The surface in question lies on a rhodanese domain-containing protein from an unclassified Microbacterium. It takes in the end of a helix, where backbone groups are available for hydrogen bonding, and nearby loops that present proline rings, with acidic side chains on both helix and loops. The binder covering it was a 113-residue nanobody, and a script made variants by mutating the best sequence so far, here called the working design. All the structures and outcomes below are computed predictions, and none has been checked in the lab.

Target sequence: MSDTATVPVVSIEDVEGFIADGSRTIVDVNSAERYAEGHVPGALHVDKTNLEAELPADRSAGLVFYCGGPTCQAAPNAARVAASIGYENVAVLSAGISGWTESGKPVETA

Starting nanobody: EVQLVESGGGVVQPGGSLRLSCVASRIDSSRSIRAWYRQTPGNQRDWLATILVGGITYYADSVKGRFTVSRDNAKNTVYLQMNSLRPEDTALYYCRDQYRNYWGQGTLVTVSS

The two are predicted to dock like this:
């Protein structure tokens, strides 16, 4: 887990606050099908193989990445790639969409 | 493309009420998270209230109990009801669609005796 030690982790409550006040962009790196079935409200779907082209152009924007749940590596990997290409403020919701829904939080569907 | 237009701003006395409207065009408002912000000169925009697609609302502590956000999906409109207005509520009020990060042009509210 040493590679993930450099990427901050945020809680479900943190992300709910970011949704409320719009202070960070939530990025879903699940498949397009998973995203359509249910995603964190307002989350941007980004193809994890095309991050530079699909992420917001403003590299000072705060980004929170998530995928399926705590064992999914797509989100921490995406966060590290984003940091390597100049995004200044990246974090991971390690609970993923599974933790989000288990906590009773609302989802959007496509 | 989303276009947001705020209206309802004006001059009101302290203790008064005002209702702001935010009309969206060319979007499915059932998929849009709308929020209200305000800005005074020289300062960042302050978040005030948000309404989710399903109708759940959140409020900043500074306006909780005085401001109410609501939505009318048939009109693609979100409202901000402002009660018990104070001089410090004087600001340019913005509507935002947080899903696509679109902002309106703002509507000015002046609370002055």
């Amino acid at each position: 887990m040493s590679d993930t030690a450099t990427v901050p982790v945020v809680s479900i409550e943190d992300v709910e606050g970011f949704i409320a006040d719009g202070s960070r962009t939530i990025v879903d790196v699940n498949s397009a099908e998973r995203y359509a079935e249910g995603h964190v409200p307002g989350a941007l779907h980004v193809d994890k193989t095309n991050l530079e082209a699909e992420l917001p152009a403003d590299r000072s924007a705060g980004l929170v990445f998530y995928c399926g749940g705590p064992t999914c590596q797509a989100a921490p990997n995406a966060a590290r790639v984003a940091a390597s290409i100049g995004y200044e403020n990246v974090a991971v919701l390690s609970a993923g969409i599974s933790g989000w829904t288990e906590s009773g939080k609302p989802v959007e569907t496509a | 493309e989303v276009q947001l237009v705020e209206s309802g701003g004006g001059v009101v006395q302290p203790g008064g009420s005002l209702r702001l409207s935010c009309v969206a065009s060319r979007i499915d408002s059932s998929r849009s998270i709308r929020a209200w912000y305000r800005q005074t000169p020289g300062n960042q925009r302050d978040w005030l209230a948000t309404i989710l697609v399903g109708g759940i609302t959140y409020y900043a502590d500074s306006v909780k109990g005085r401001f109410t956000v609501s939505r009318d999906n048939a009109k693609n409109t979100v409202y901000l009801q402002m009660n018990s207005l104070r001089p410090e509520d004087t600001a340019l009020y913005y509507c935002r669609d947080q899903y696509r990060n679109y902002w309106g042009q703002g509507t000015l509210v002046t609370v002055s005796s």

Residues are numbered sequentially along each chain, not by an antibody scheme. At the start, the nanobody met the helix with framework residues Y37 and W47 and with T50 and Y58 of CDR2, the second of its three binding loops. Its I33, V53, I56, R96 and Y99 reached the target's loops.

The first variant was S32V/Q98R. S32, in CDR1, had no lasting contact with the target, while Q98, in CDR3, brushed target residues I19 to G22. Predicted binding was sharply reduced, and the nanobody could no longer be placed on the target with confidence. A branched valine may have distorted CDR1, but the result could not separate the two mutations. The starting sequence remained the working design.

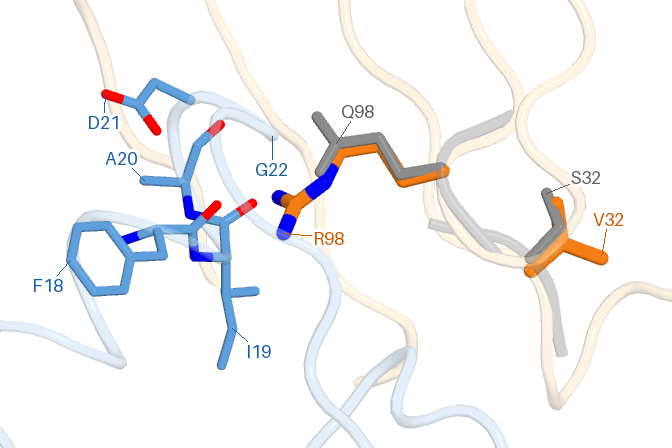
S32V and Q98R overlaid on the starting pose near target residues F18 to G22, with old side chains in gray, new ones in orange and the target in blue. Here and below, any dashes link polar atoms that lie close in one sampled model; the discussion ignores those that don't recur across predictions.

V53N/Y58H/Q98Y changed the lightly engaged Q98 along with two CDR2 residues. V53 rested against target E108, and Y58 hydrogen-bonded to target E16 while lying against E16 and A20. The combination was predicted to weaken binding greatly, and no reliable pose emerged. Disturbing contacts on the helix and a loop at once is a plausible cause, though no single mutation could be blamed.

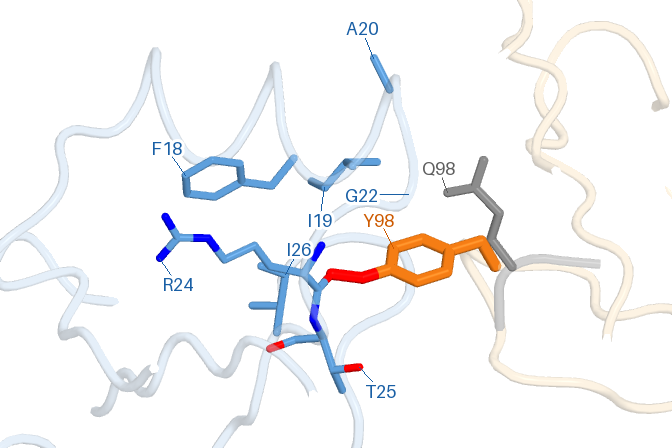
Q98Y with target residues including I19, A20, G22 and R24.

R31E reversed the charge of a CDR1 residue that had no consistent partner on the target. Predicted binding was reduced, and the placement became uncertain. No lost contact explains this, although an added negative charge in this spot may sit poorly with an acidic target.

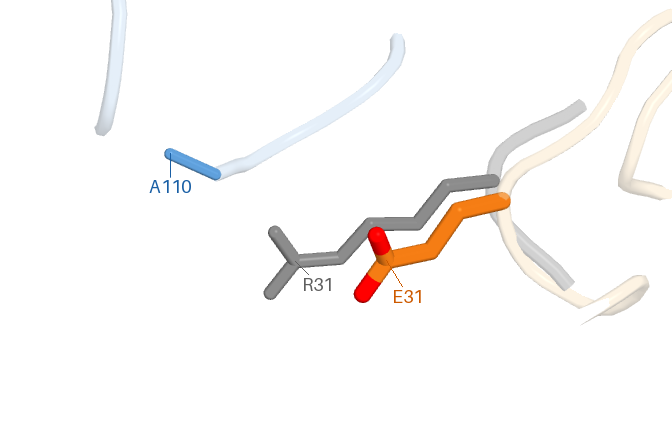
R31E overlaid on the starting pose near target A110.

In CDR3, Y99H replaced a tyrosine that leaned on target G42. The mutation was predicted to weaken binding and left no dependable pose. Glycine exposes a flat piece of backbone on which a ring can rest, and the smaller, more polar histidine may have covered it less well at a stage when the design still used that contact.

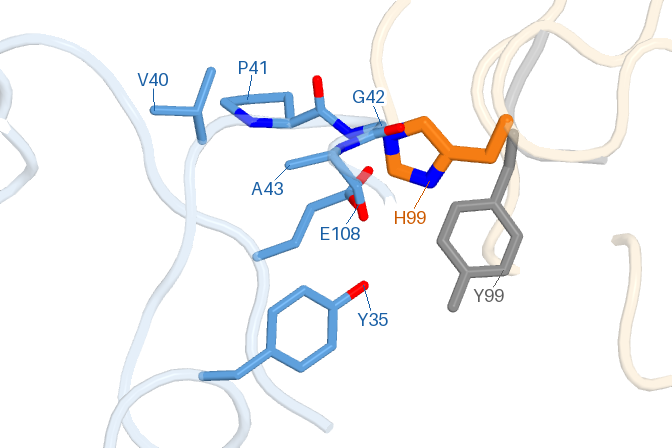
Y99H overlaid on the starting pose near target Y35, P41, G42 and E108.

G54D/Q98R paired a mutation at G54, a CDR2 residue without a steady contact, with one at Q98, which skimmed the end of the target helix. Predicted binding was improved, and this became the working design. R98 now hydrogen-bonded to the backbone of target I19 and lay against G22, while D54 only grazed target P106. Arginine suits the C-terminal end of a helix, where backbone carbonyls lack their usual partners and welcome a positively charged donor. That makes R98 the likelier contributor, but it had also been present in S32V/Q98R, so either V32 had masked its benefit or D54 supplied something needed.

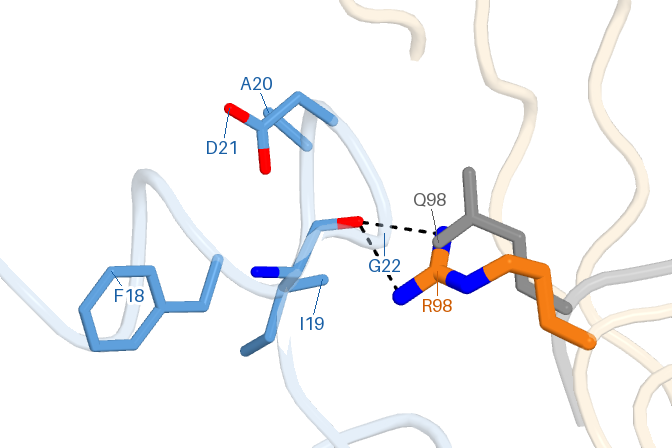
Q98R beside target F18, I19, A20, D21 and G22.

R98T/R100F exchanged the arginine bonded to target I19 and a nearby CDR3 arginine that made no regular contact. Predicted binding fell steeply, with no trustworthy pose. Threonine is probably too short to reach the backbone that R98 had reached, although the phenylalanine at position 100 may have done harm of its own.

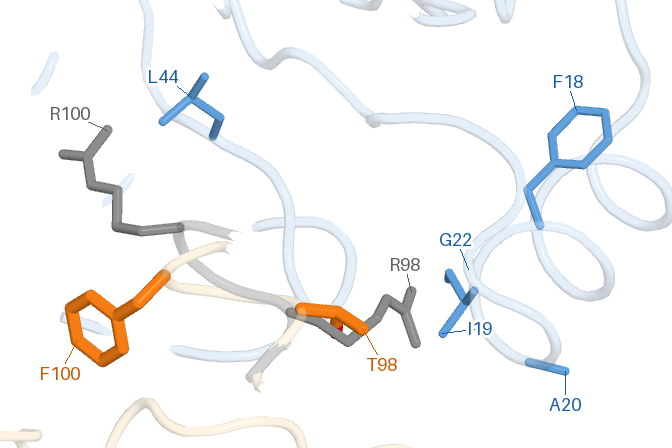
R98T and R100F overlaid on the working design's pose near target I19, A20, G22 and L44.

Y58H was then made alone, at the tyrosine that bonded to target E16 and covered A20. It was predicted to weaken binding severely, and the complex lost its well-defined arrangement. Histidine keeps a ring but is shorter, so it likely could not both reach the glutamate and cover the alanine's methyl group. This mutation might also have been enough to account for the result of V53N/Y58H/Q98Y.

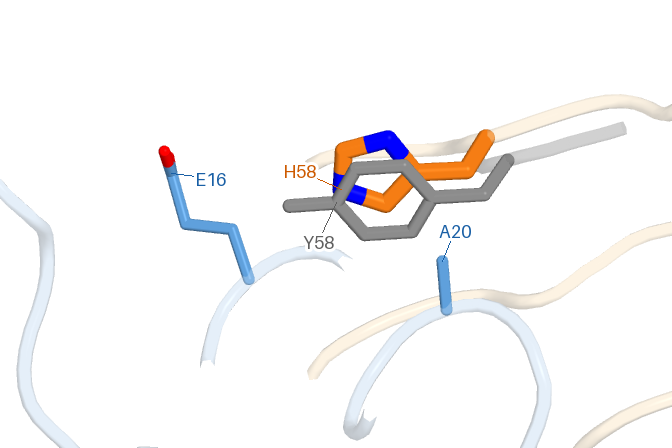
Y58H beside target E16 and A20.

Three positions changed in T50W/D54F/R98V. T50 hydrogen-bonded to the backbone of target A20, D54 lightly touched P106, and R98 engaged I19 and G22. The result was a large reduction in predicted binding, without a credible pose. The variant removed side chains that bonded to the helix end and added considerable bulk, and either could have been responsible.

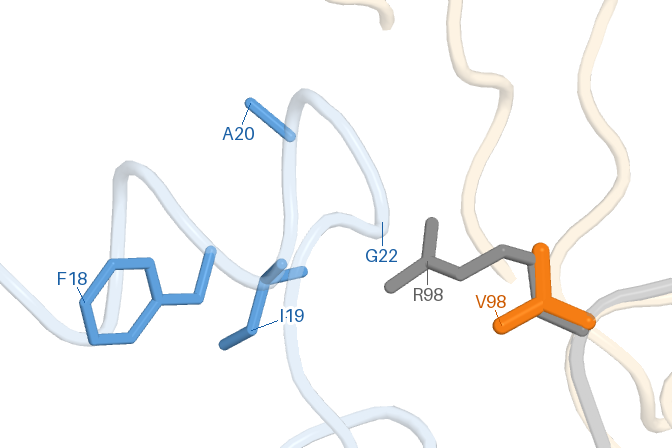
R98V overlaid on the working design's pose near target F18, I19, A20 and G22.

R31K/D54G/R98N altered R31, which by now brushed target T109 and A110, together with D54 at the edge of target P106 and R98 on I19 and G22. Predicted binding was reduced. K31 gained a hydrogen bond to the backbone of target A110, but G54 had no steady contact, and N98 only skimmed I19, A20 and G22. The new bond apparently did not make up for what was lost, most plausibly the reach of the arginine at position 98. G54D/Q98R stayed as the working design.

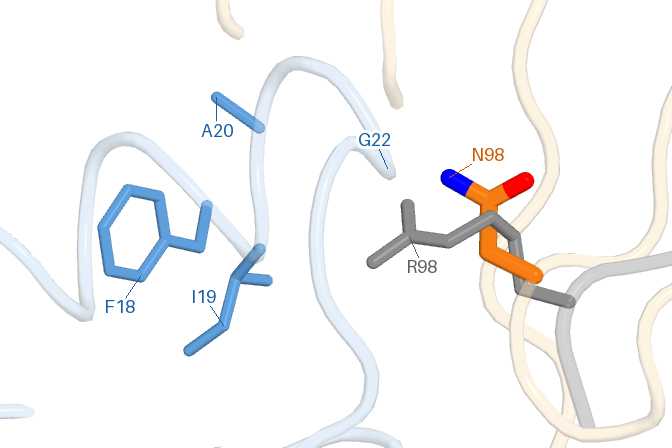
R98N beside target F18, I19, A20 and G22.

I56T put a smaller, more polar residue in place of a CDR2 isoleucine that sat against target P106. It was predicted to strengthen binding and was carried forward. T56 itself made only glancing contact with the proline, but the nanobody's L52 now settled against it. Trimming one side chain seems to have let a neighbor fit the ring, a reminder that a mutation can act through the residues around it.

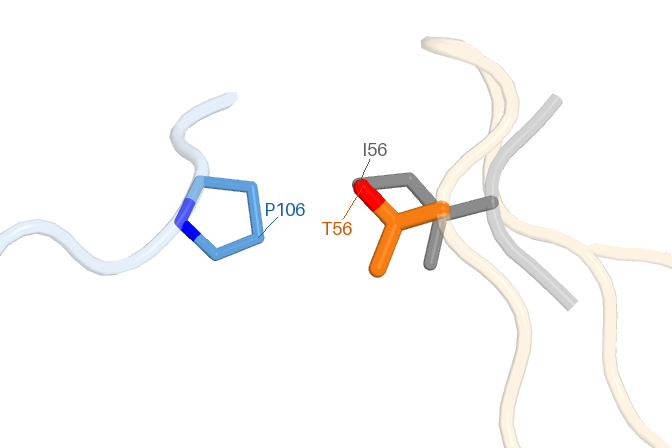
I56T beside target P106.

T56E/R98G changed that threonine at the rim of target P106 and removed the side chain bonded to target I19. Predicted binding was greatly reduced. The nanobody adopted a different pose, with E56 hydrogen-bonding to target N77 and G98 just touching target S84. These contacts lay outside the original site, which suggests that the mutations had undone the original fit.

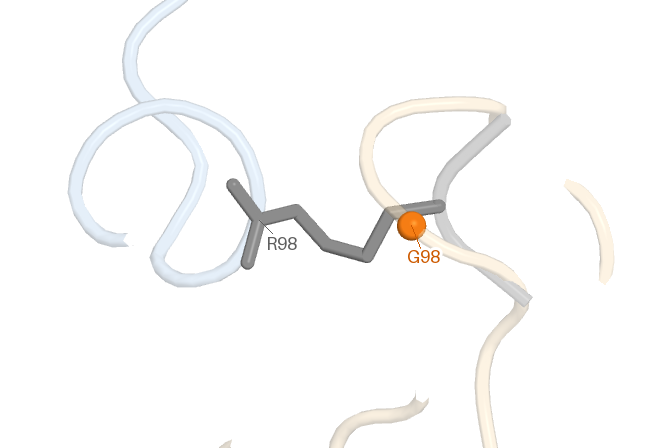
R98G with the earlier nanobody overlaid on the variant's pose, and no target residue near enough to draw.

I33W/R98W introduced tryptophan at I33, the CDR1 residue resting on target P41, and at the arginine bonded to target I19. This pair was predicted to weaken binding substantially, and no clear pose was found. The large, rigid rings may have crowded places that had fitted a compact isoleucine and a flexible arginine.

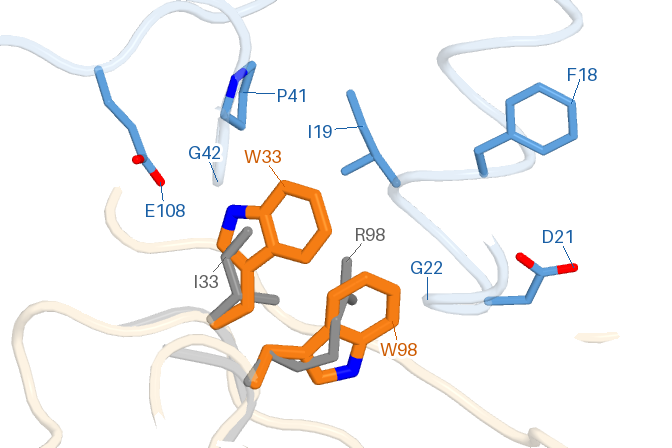
I33W and R98W overlaid on the working design's pose near target I19, G22, P41 and E108.

R31V/D54E involved two peripheral residues, with R31 grazing target T109 and A110 and D54 grazing P106. Predicted binding was essentially unchanged, and the variant was not adopted. V31 had no lasting contact, while the longer E54 lay more fully against P106. Either both differences mattered little or they offset each other.

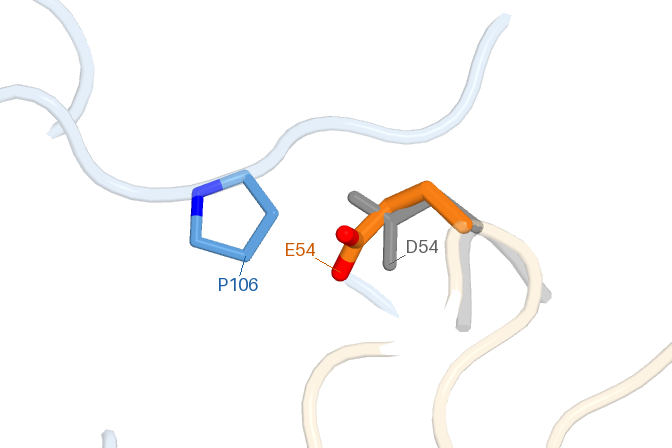
D54E beside target P106.

In L52R/R96K, the leucine being replaced lay against both target P41 and P106, whereas R96 in CDR3 now only brushed G22. Predicted binding dropped far below that of the working design, and the nanobody had no settled position. Putting a charged group against nonpolar proline rings is the more obvious problem, but a contribution from R96K could not be excluded.

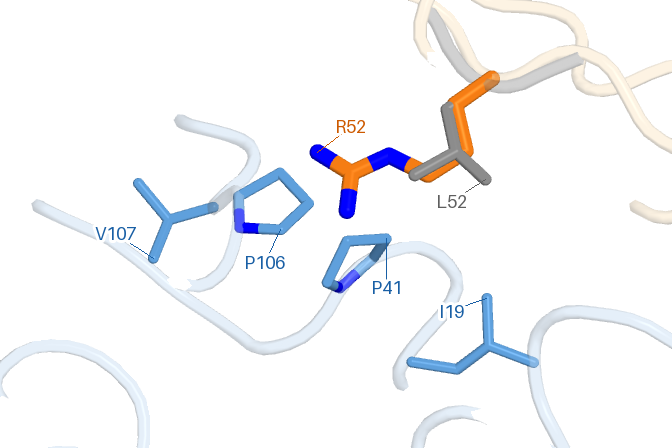
L52R overlaid on the working design's pose near target I19, P41, P106 and V107.

S30G/Y99K/R100H changed one CDR1 residue and two in CDR3. None had a steady target contact at this point, since Y99 no longer rested on target G42. Predicted binding was improved, and all three mutations joined the working design. The new residues made no steady contacts either, so the gain has no direct explanation at the interface. An effect on loop shape or flexibility is possible, but it cannot be assigned to any one mutation.

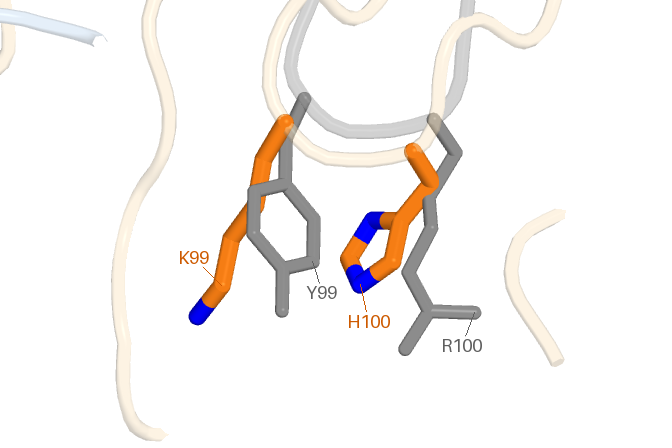
Y99K and R100H, with no target residue near enough to draw.

T50Y enlarged the threonine that sat against target A20 and hydrogen-bonded to its backbone. This single mutation was predicted to weaken binding drastically, leaving no convincing pose. Tyrosine also has a hydroxyl, but carries it at the far end of a ring. Where the helix comes this close, there was probably no room for it.

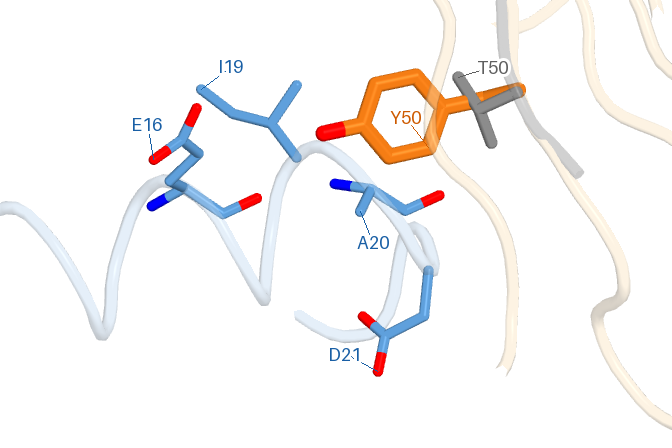
T50Y overlaid on the working design's pose near target E16, I19, A20 and D21.

L52F/R98H replaced the leucine on target P41 and P106 and the arginine that now bonded to the backbones of target I19 and A20 while lying against G22. Predicted binding was much reduced, and the pose was uncertain. Histidine lacks arginine's length and dependable charge, and phenylalanine may have fitted the prolines poorly despite being hydrophobic.

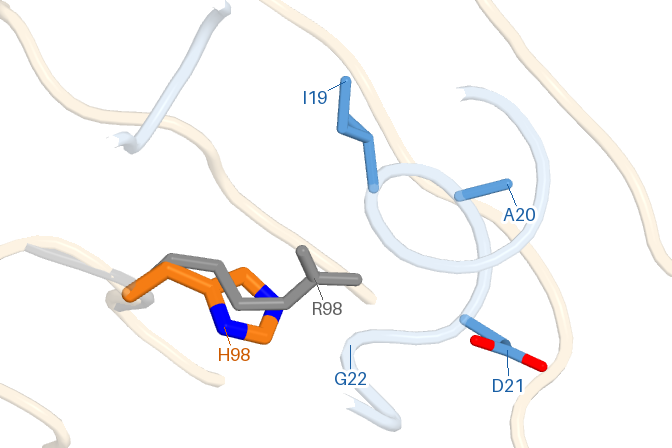
R98H overlaid on the working design's pose near target I19, A20, D21 and G22.

I33S swapped the isoleucine on target P41 for a small polar residue. A large loss of predicted binding followed. S33 formed a hydrogen bond through its backbone to target E108, but no longer covered P41, and the nanobody's L52 lost its contact with target P106. The isoleucine thus appears to support a small hydrophobic cluster over the prolines, for which a new hydrogen bond was a poor substitute.

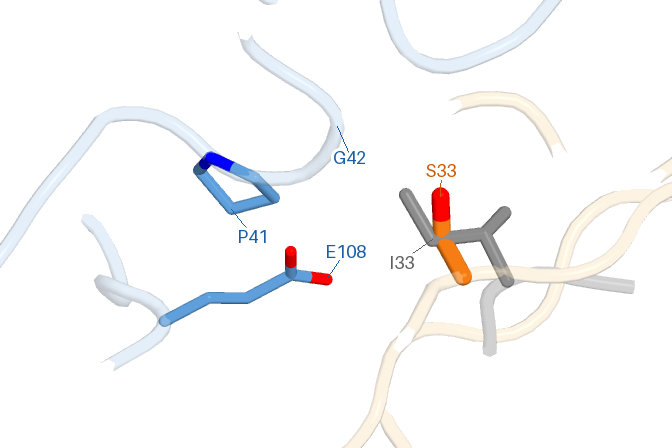
I33S beside target P41, G42 and E108.

The best design overall was S30G/G54D/I56T/Q98R/Y99K/R100H. Its predicted binding was greatly improved over the starting nanobody, and its interface was modelled with moderate confidence.

Final nanobody: EVQLVESGGGVVQPGGSLRLSCVASRIDSGRSIRAWYRQTPGNQRDWLATILVDGTTYYADSVKGRFTVSRDNAKNTVYLQMNSLRPEDTALYYCRDRKHNYWGQGTLVTVSS

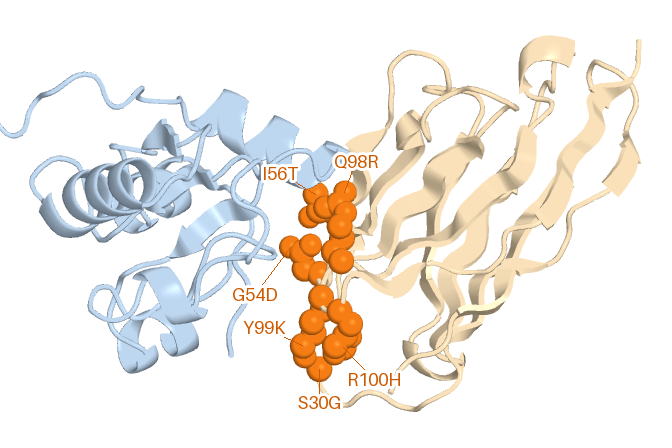
The whole final complex, with the target in pale blue, the nanobody in pale orange and the side chains that differ from the start as orange spheres.

On this target, the predictions favored a binder that hydrogen-bonds to the exposed backbone at the end of the helix. That meant a small hydroxyl-bearing threonine at nanobody position 50, against target A20, and a long, positively charged arginine at 98, reaching target I19 and A20. Every variant that gave up R98 had weaker predicted binding, although each carried other mutations too. Tyrosine at 58 extended the contact to target E16. Framework residues Y37 and W47 bonded to the backbone of target D21 and A20, respectively, but were never varied.

Over the target's loops, the predictions favored medium-sized aliphatic side chains, with the nanobody's I33 and L52 covering target P41 and P106, V53 lying against E108, and threonine preferred to isoleucine at 56. They argued against a bulky ring at 50, histidine at 58 and a small polar residue at 33, and less directly against tryptophan at 33 or a charged or aromatic residue at 52. They also gave no support to trading these central contacts for a new hydrogen bond at the edge of the site.